# Minibinder variants against a Lewinellaceae DUF3293 domain-containing protein

Target, a DUF3293 domain-containing protein from Lewinellaceae (possibly one domain of it): MPPPHPDQSMKAPDEKLAQAYRNAVYVVNGYELKIDEPHPDFDAWLSRRGHRYYLILTAFNPYSTPLPEPVNEARHHTLIELLDRRGMPYVAAAGSDPEGGWPEERGVCLLDPSPEAGCAIGRLYQQHAIVVGRRGESPDLVWL

Starting minibinder, 64 residues: MKKPKTLEEMVKAIKNSKKISEEEKELLLDMGDIIIKSGDPEELKNSEEFPIYGALIKIIERLV

Predicted starting complex, target first:
């Protein structure tokens, strides 16, 4: 099933937050992704693994509220345990601010997830948005 | 629905919901189990990890 469609996205809470999400660099297994930008090397990687869809999310910093690193790491570990328990394919990911205005957030890139699962997990971890994409297309945001 | 006060009430609320898919129910039940097995529920209420537990409760409250 495809990831959530951007047309089904809620509205961003405010313009500064929306801009921060759009300006971020999303690193997936060493490939740098940017909202609205092509990623041909990542597309090739997806093709070799037989995946069409991906979804990037984090358990860090609920509603963009900074938490101590040990708390964020504990949240990340529960996310990993959830994904492993359910047999959901994923690889390591991270989001970062190229201007250094906020620290890197560890996350995951789900491979061919159901749209319901991706949104549910994002909401469970109190995230403003998730990044969704299809092989051969640029990433986009779905606001939760 | 009234705020669930026990694990049994939480599980029942999730299983009986008509507002979410069976896949979402399974996700919530698995996460609940993971959170509970991470520590004593009383300790979780008072820990820095309380936001995760509170978020789960708020999601369950919306299933009624």
């Amino acid at each position: 099933m495809p990831p959530p469609h951007p047309d089904q996205s809620m509205k961003a809470p405010d313009e500064k937050l929306a801009q921060a999400y759009r300006n971020a660099v999303y690193v997936v297994n060493g490939y740098e992704l940017k909202i609205d930008e092509p990623h041909p090397d990542f597309d090739a990687w997806l093709s070799r693994r037989g995946h069409r869809y991906y979804l990037i999310l984090t358990a860090f910093n609920p509603y963009s509220t900074p938490l101590p690193e040990p708390v964020n790491e504990a949240r990340h570990h529960t996310l990993i345990e959830l994904l492993d328990r359910r047999g959901m394919p994923y690889v390591a990911a991270a989001g970062s601010d190229p201007e250094g205005g906020w620290p890197e957030e560890r996350g995951v890139c789900l491979l061919d997830p159901s749209p319901e699962a991706g949104c549910a997990i994002g909401r469970l971890y109190q995230q403003h948005a998730i990044v969704v994409g299809r092989r051969g297309e640029s990433p986009d945001l779905v606001w939760l | 629905m009234k705020k669930p006060k026990t694990l049994e009430e939480m599980v029942k609320a999730i299983k009986n919901s008509k507002k979410i898919s069976e896949e979402e129910k399974e996700l919530l039940l698995d996460m609940g189990d993971i959170i509970i097995k991470s520590g004593d529920p009383e300790e979780l209420k008072n820990s820095e990890e309380f936001p995760i537990y509170g978020a789960l409760i708020k999601i369950i409250e919306r299933l009624v």

The site spans two helical stretches of the target, V71 to R86 and E116 to Y125, plus loop residues S114 and Q126. Target L82, A117, I121, L124 and Y125 offer a largely nonpolar surface, bordered by charged E81, R85, R86 and E116. The binder starts with helix 2 across this surface and helix 4 against target L124 and Q126.

The structures and binding effects described here may be plausible, but all are computed and none is measured. Each candidate is built on the incumbent, the best design so far, and compared with it. Swaps always name binder residues.

1. L27W is likely a setback. Binder L27, on helix 2, sits among target L82, R86, A117 and I121, where leucine suits the mostly aliphatic surroundings. Tryptophan may be too bulky for that space, though the candidate cannot be placed reliably enough to show a clash. The starting design remains the incumbent.

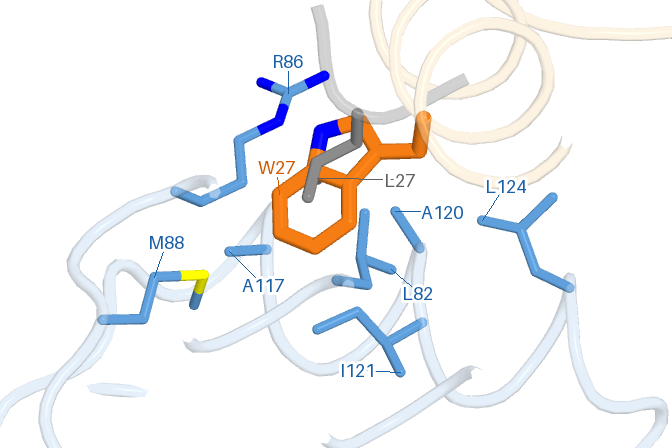
L27W among target L82, R86, A117 and I121, with the old side chain gray, the new one orange and target residues blue. Each close-up shows one of several predicted models, with close polar atoms joined by dashes; the description keeps to bonds found in a majority of the models.

2. With L27I+I34E, predicted binding suffers. The first swap keeps position 27 aliphatic but moves its branch toward the backbone. The second puts an acid where binder I34 lies against target E81, L82 and R85, which could cost nonpolar contact and repel E81. The modelled complex is uncertain and the two effects are not separated. The pair is dropped.

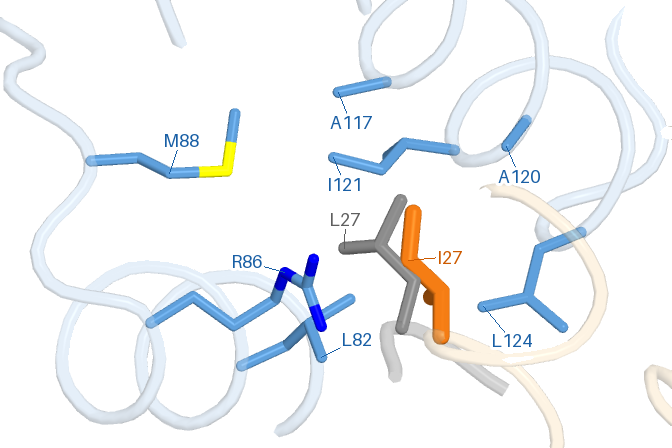
L27I beside target L82, R86, A117 and I121.

3. By prediction, E26F+L27Y+A55L appears to compromise binding severely. E26F removes the acid that pairs with target R86, L27Y brings a large ring to the space beside target A117 and I121, and A55L enlarges the side chain facing target Q126. Any of these could contribute, and there is no dependable structure to decide among them. None is kept.

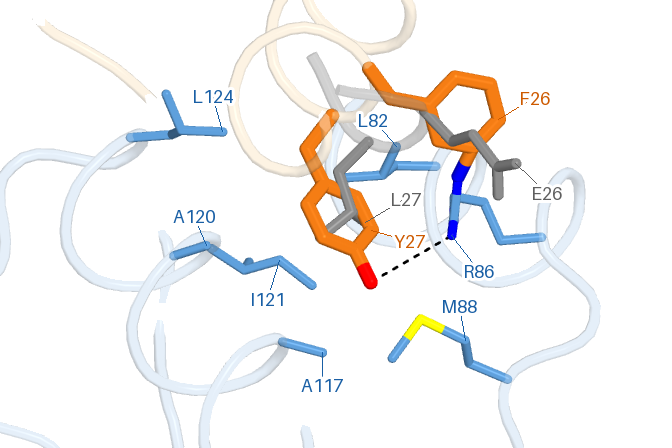
L27Y and E26F near target L82, R86, A117 and I121.

4. Against the incumbent, D30Q is predicted to make a poorer binder. Binder D30 rests against target R85 and forms a salt bridge with R86. Glutamine can hydrogen bond but has no charge to offer these arginines. Its placement is unresolved, but losing that attraction is a reasonable explanation for this single swap. D30 stays.

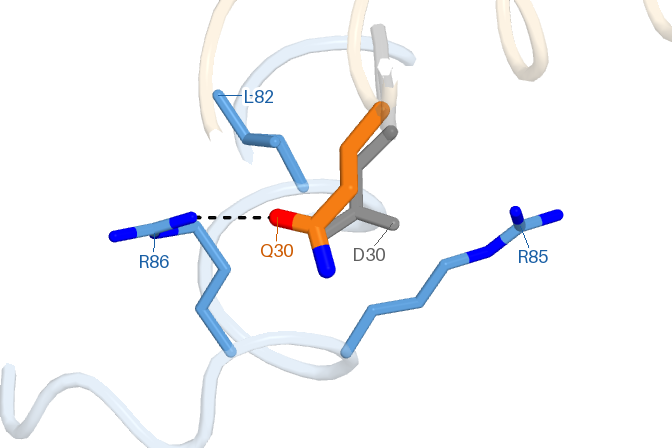
D30Q with target L82, R85 and R86.

5. I34R+E49W is likely a step backward. Arginine replaces a compact hydrophobic side chain next to target L82 and brings positive charge toward target R85. Binder E49, on helix 4, has no consistent partner to lose. That makes position 34 the easier suspect, but without a trustworthy complex the tryptophan cannot be cleared. The incumbent stands.

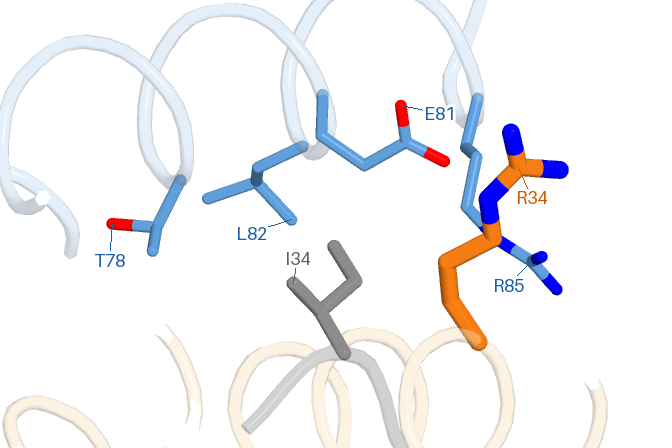
I34R near target T78, E81, L82 and R85.

6. With I14L+M31I+P51L, binding is expected to suffer. Binder M31 reaches target T78, L82, L124 and Y125, while binder I14 and P51 make no lasting contact. Isoleucine is shorter and less flexible than methionine, and the other swaps could alter the binder's own packing. The new arrangement is unclear, so the cause stays open and the candidate is set aside.

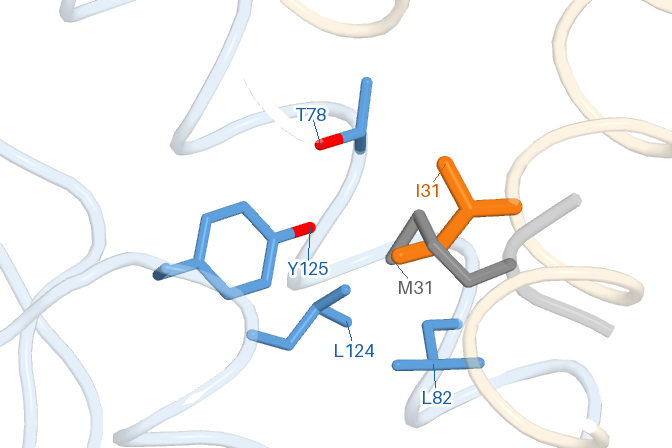
M31I among target T78, L82, L124 and Y125.

7. As modelled, E23D+I34K appears to weaken binding greatly. Binder E23 hydrogen bonds to target S114 while lying near the like-charged E116, and a shorter aspartate might miss that bond. Lysine at 34 would put a positive charge by target L82 and R85. Both readings are inferences from the old contacts, since no reliable new ones emerge. Neither swap is retained.

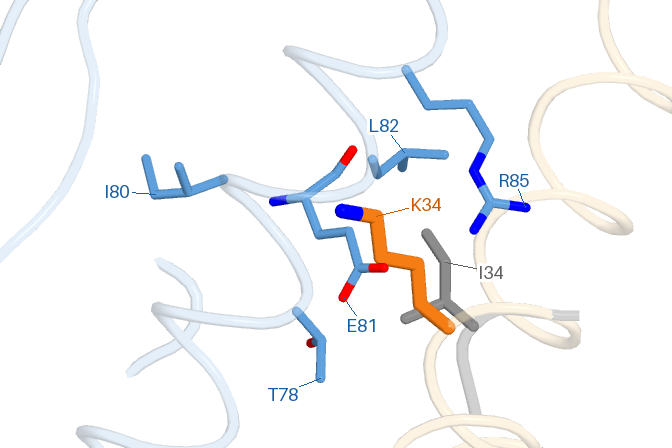
I34K laid onto the earlier design's pose, with target T78, E81, L82 and R85.

8. Relative to the incumbent, L27I+F50I is predicted to give a better binder. Binder I27 keeps contact with target R86, A117 and I121 but lets go of L82. Position 50 has no regular target partner before or after. Isoleucine may fit better at 27, or replacing F50 may help indirectly; the contacts do not explain the gain. Both swaps enter the new incumbent.

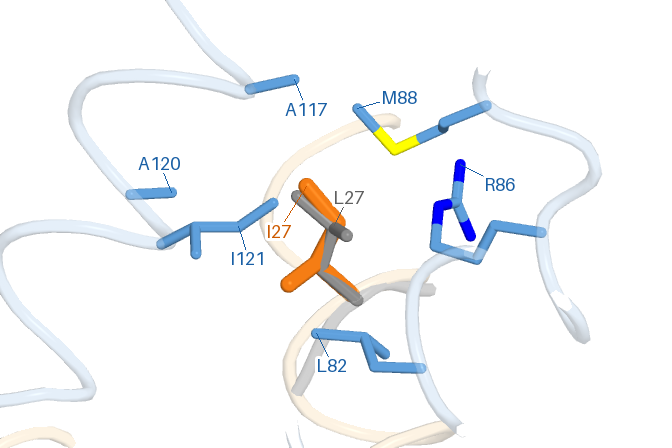
L27I with target L82, R86, A117 and I121.

9. K19N+I34E+I50H is likely a major setback. Of the replaced residues, only binder I34 consistently touches the target, at E81, L82 and R85; loop residue K19 and helix 4 residue I50 do not. The candidate has no well-defined binding geometry. A charge at 34 again accompanies a loss, although again alongside other swaps. Candidate 8 remains the incumbent.

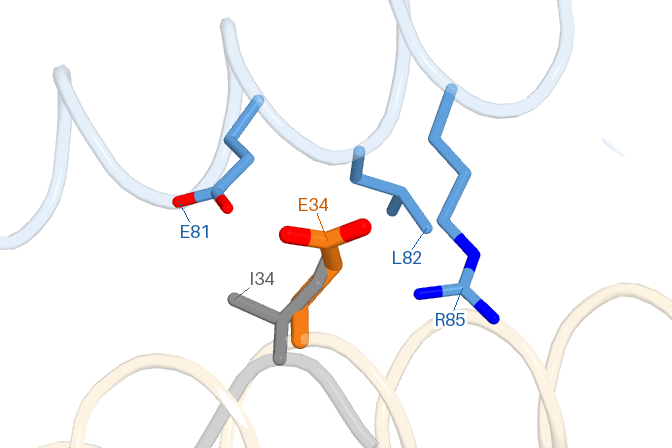
I34E laid onto the earlier design's pose, beside target E81, L82 and R85.

10. With I27V, computed binding suffers badly. Valine keeps isoleucine's branching but is one carbon smaller, and may no longer fill the space between target R86, A117 and I121. The model cannot settle where the candidate sits, but so large an effect from so small a change suggests a strict size requirement. I27 stays.

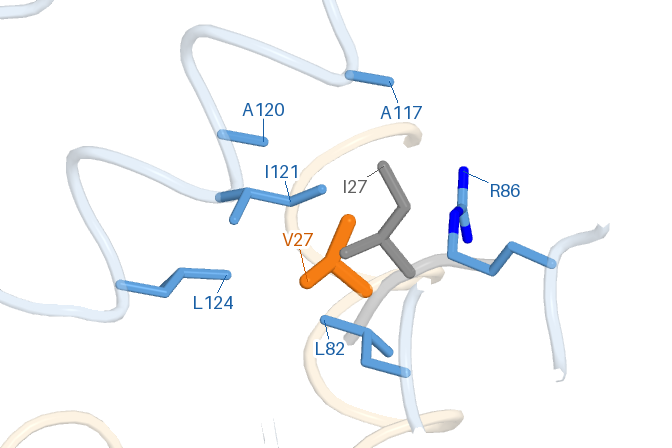
I27V among target L82, R86, A117 and I121.

11. In the prediction, I27K appears to compromise binding heavily. Lysine substitutes a long, flexible, charged chain for the branched hydrocarbon against target A117 and I121. Burying that charge close to target R86 would probably be costly, though no firm placement supports the inference. The swap is discarded.

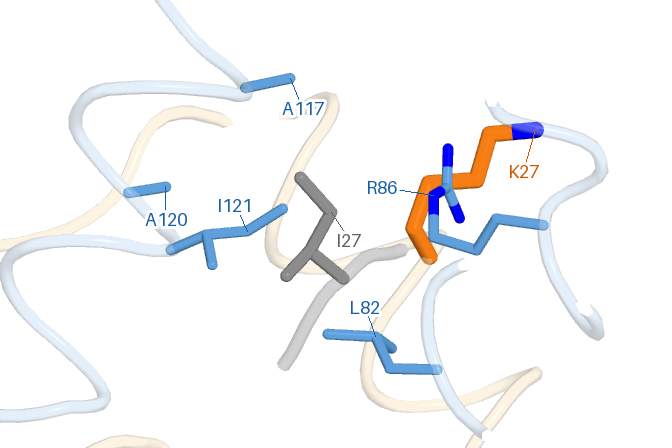
I27K laid onto the earlier design's pose, near target L82, R86, A117 and I121.

12. Against the incumbent, I50E is predicted to leave binding about the same. Neither isoleucine nor glutamate at this helix 4 position engages the target persistently, which may be why such different chemistry is tolerated. The incumbent keeps I50.

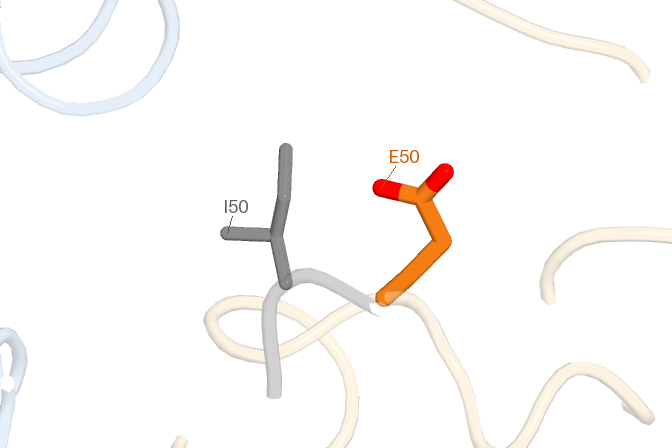
I50E with the old binder laid onto the new pose and no target residue close enough to draw.

13. M31I+E49Y+P51G is likely a large improvement. Binder I31 holds target L82 and L124 but gives up Y125. Where E49 only grazes target V71, Y49 lies against A74 and T78, a surface suited to a broad ring. G51 trades proline's contact with target R75 for a light brush with R75 and Q126. Elsewhere, binder I27 regains target L82 and binder E48 meets A74. Binder S21 loses its hydrogen bond to target E116, and binder K37 no longer sits near the like-charged R85. The tyrosine's added packing is a plausible contributor, but no swap is isolated, and M31I also occurs in the poorer candidate 6. All three carry forward.

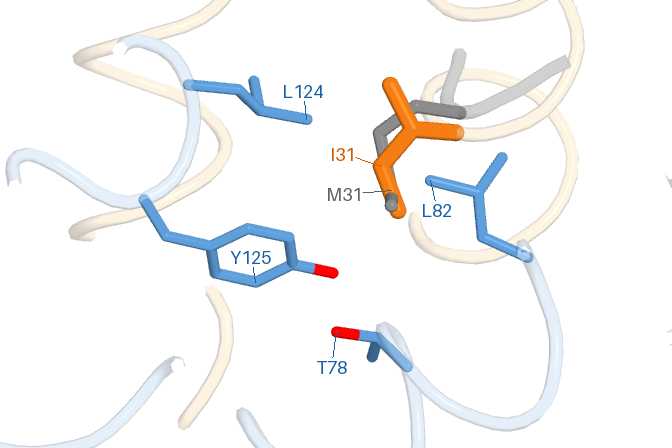
M31I beside target T78, L82, L124 and Y125.

14. With I27E+I31D+I34E, predicted binding falls sharply. These isoleucines form the hydrophobic face of binder helix 2, surrounding target L82 and extending to T78, I121 and L124. The candidate finds no convincing fit. Nearby target R85 and R86 apparently cannot compensate for placing acids on that nonpolar surface. Candidate 13 remains the incumbent.

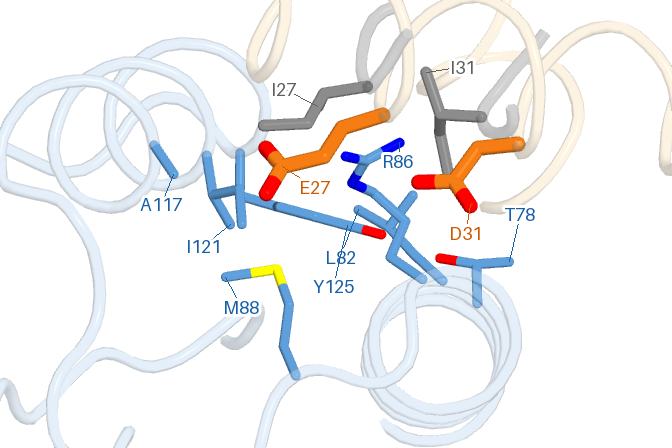
I27E and I31D laid onto the earlier design's pose, with target T78, L82, R86, I121 and Y125.

15. By computation, L28Y appears to boost binding. Binder L28, on helix 2, has no sustained contact with the target, whereas Y28 reaches A120. Alanine's small side chain plausibly leaves room for a ring to lie against the target helix and widen the interface. The gain belongs to this swap alone, and it joins the incumbent.

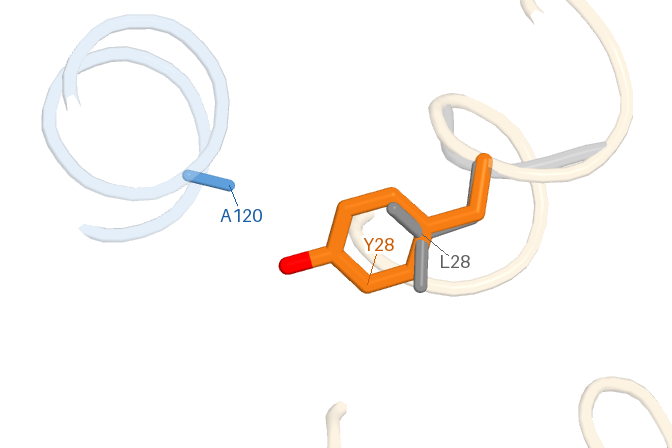
L28Y next to target A120.

16. Compared with the incumbent, Y28W+I52Y is predicted to make a far poorer binder. W28 contacts target L124 instead of A120. Binder I52 touches target R75 and Y125, but Y52 retains only Y125. Binder Y49 also loses target A74, while binder S21 regains its hydrogen bond to E116 and binder E24 meets A120. The larger rings may disturb the fit, though their shares are unknown. Neither is kept.

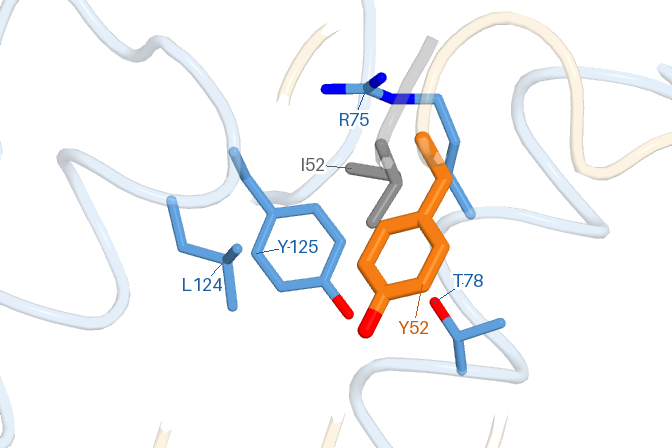
I52Y among target R75, T78, L124 and Y125.

17. I34S+Y49T is likely a severe setback. Binder I34 covers target T78, E81, L82 and R85, while serine only skims R85. Threonine at 49 gives up target A74 and T78 for a faint touch on V71. Binder D30 loses target R85 and its salt bridge with R86, and binder I31 loses T78. New contacts join binder D30 to target L82 and binder I50 to V71, with a backbone hydrogen bond from I50 to R75. These seem too little to replace the packing of the larger side chains. The incumbent holds.

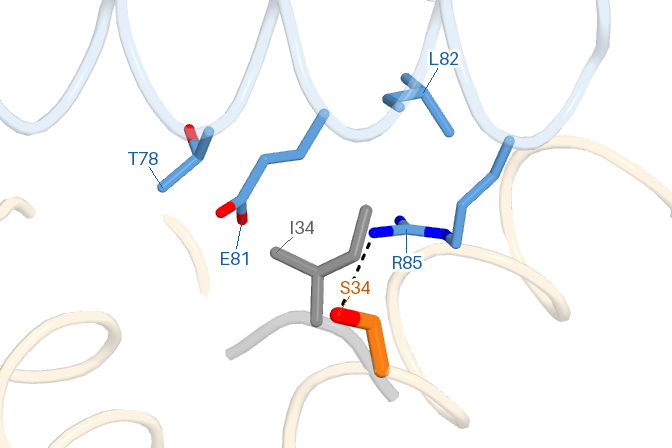
I34S with target T78, E81, L82 and R85.

18. With E24D+I31E, modelled binding suffers greatly. Position 24 leaves target E116 for A120 and a salt bridge with R123. E31 keeps target L82 and pairs with R85, but abandons T78 and L124. The binder shifts: its E23 trades the hydrogen bond with target S114 for packing against E116, its Y28 moves from A120 to L124, and its R62 hydrogen bonds to target Y63. The new salt bridges seem a poor exchange for the earlier nonpolar fit. Both swaps are dropped.

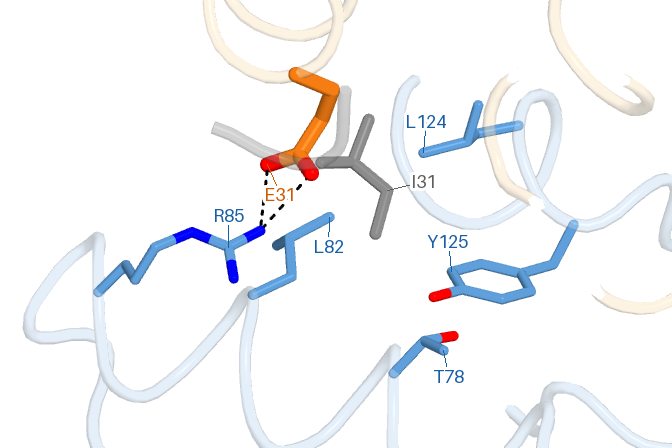
I31E near target T78, L82, R85 and L124.

19. As predicted by the model, I27Q appears to compromise binding. Glutamine keeps target A117 and I121, exchanges R86 for L82, and hydrogen bonds to the backbone of A117. Binder D30 adds packing against target R86, while binder Y28 loses A120. The new bond may not repay the cost of burying an amide and loosening the neighboring tyrosine. I27 stays.

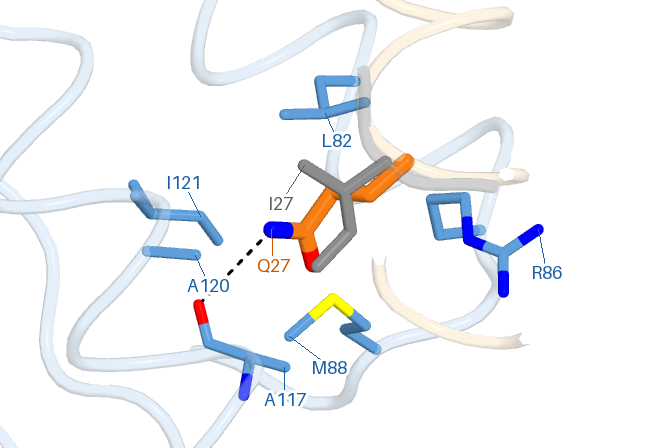
I27Q among target L82, R86, A117, A120 and I121.

The best design overall is candidate 15, which carries L27I+L28Y+M31I+E49Y+F50I+P51G. It is predicted to bind far better than the start, and its interface is modelled with confidence.

Final sequence: MKKPKTLEEMVKAIKNSKKISEEEKEIYLDIGDIIIKSGDPEELKNSEYIGIYGALIKIIERLV

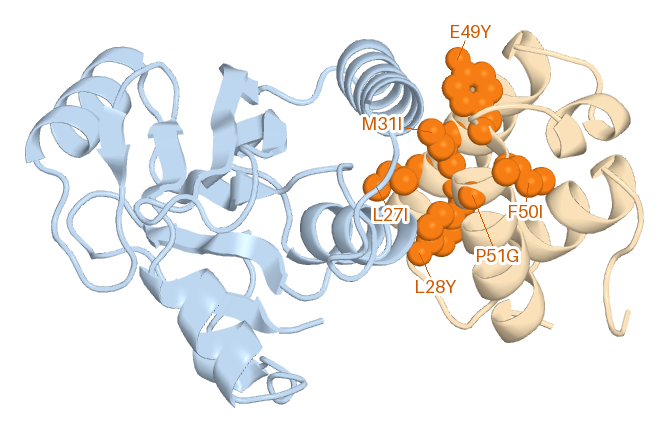
The whole final complex, with the target pale blue, the binder pale orange and side chains that differ from the start as orange spheres.

Against this target, the predictions favor an aliphatic stripe at binder positions 27, 31 and 34, covering target T78, L82, A117, I121 and L124. The best design has isoleucine at each. Position 27 has the clearest evidence: tryptophan, valine, lysine and glutamine each lower predicted binding as single swaps. Every candidate with a charge at 31 or 34, or serine at 34, also fares worse, though always with other swaps present.

Beside that stripe, the favored design places acids at binder 26, 30 and 33 opposite target R85 and R86, with only D30 tested alone. Binder E23 hydrogen bonds to target S114. Tyrosine at 28 extends the interface to target A120, and tyrosine at 49, introduced together with I31 and G51, covers target A74 and T78. Binder I52, A55, L56 and I59 supply nonpolar contact around target R75 and L124 to Q126, while position 50 accepts isoleucine or glutamate.

The predictions argue against charging or shrinking the aliphatic stripe, putting large rings at 27, neutralizing D30, or enlarging 28 and 52 together. They also give no support to trading nonpolar fit for an extra hydrogen bond or salt bridge.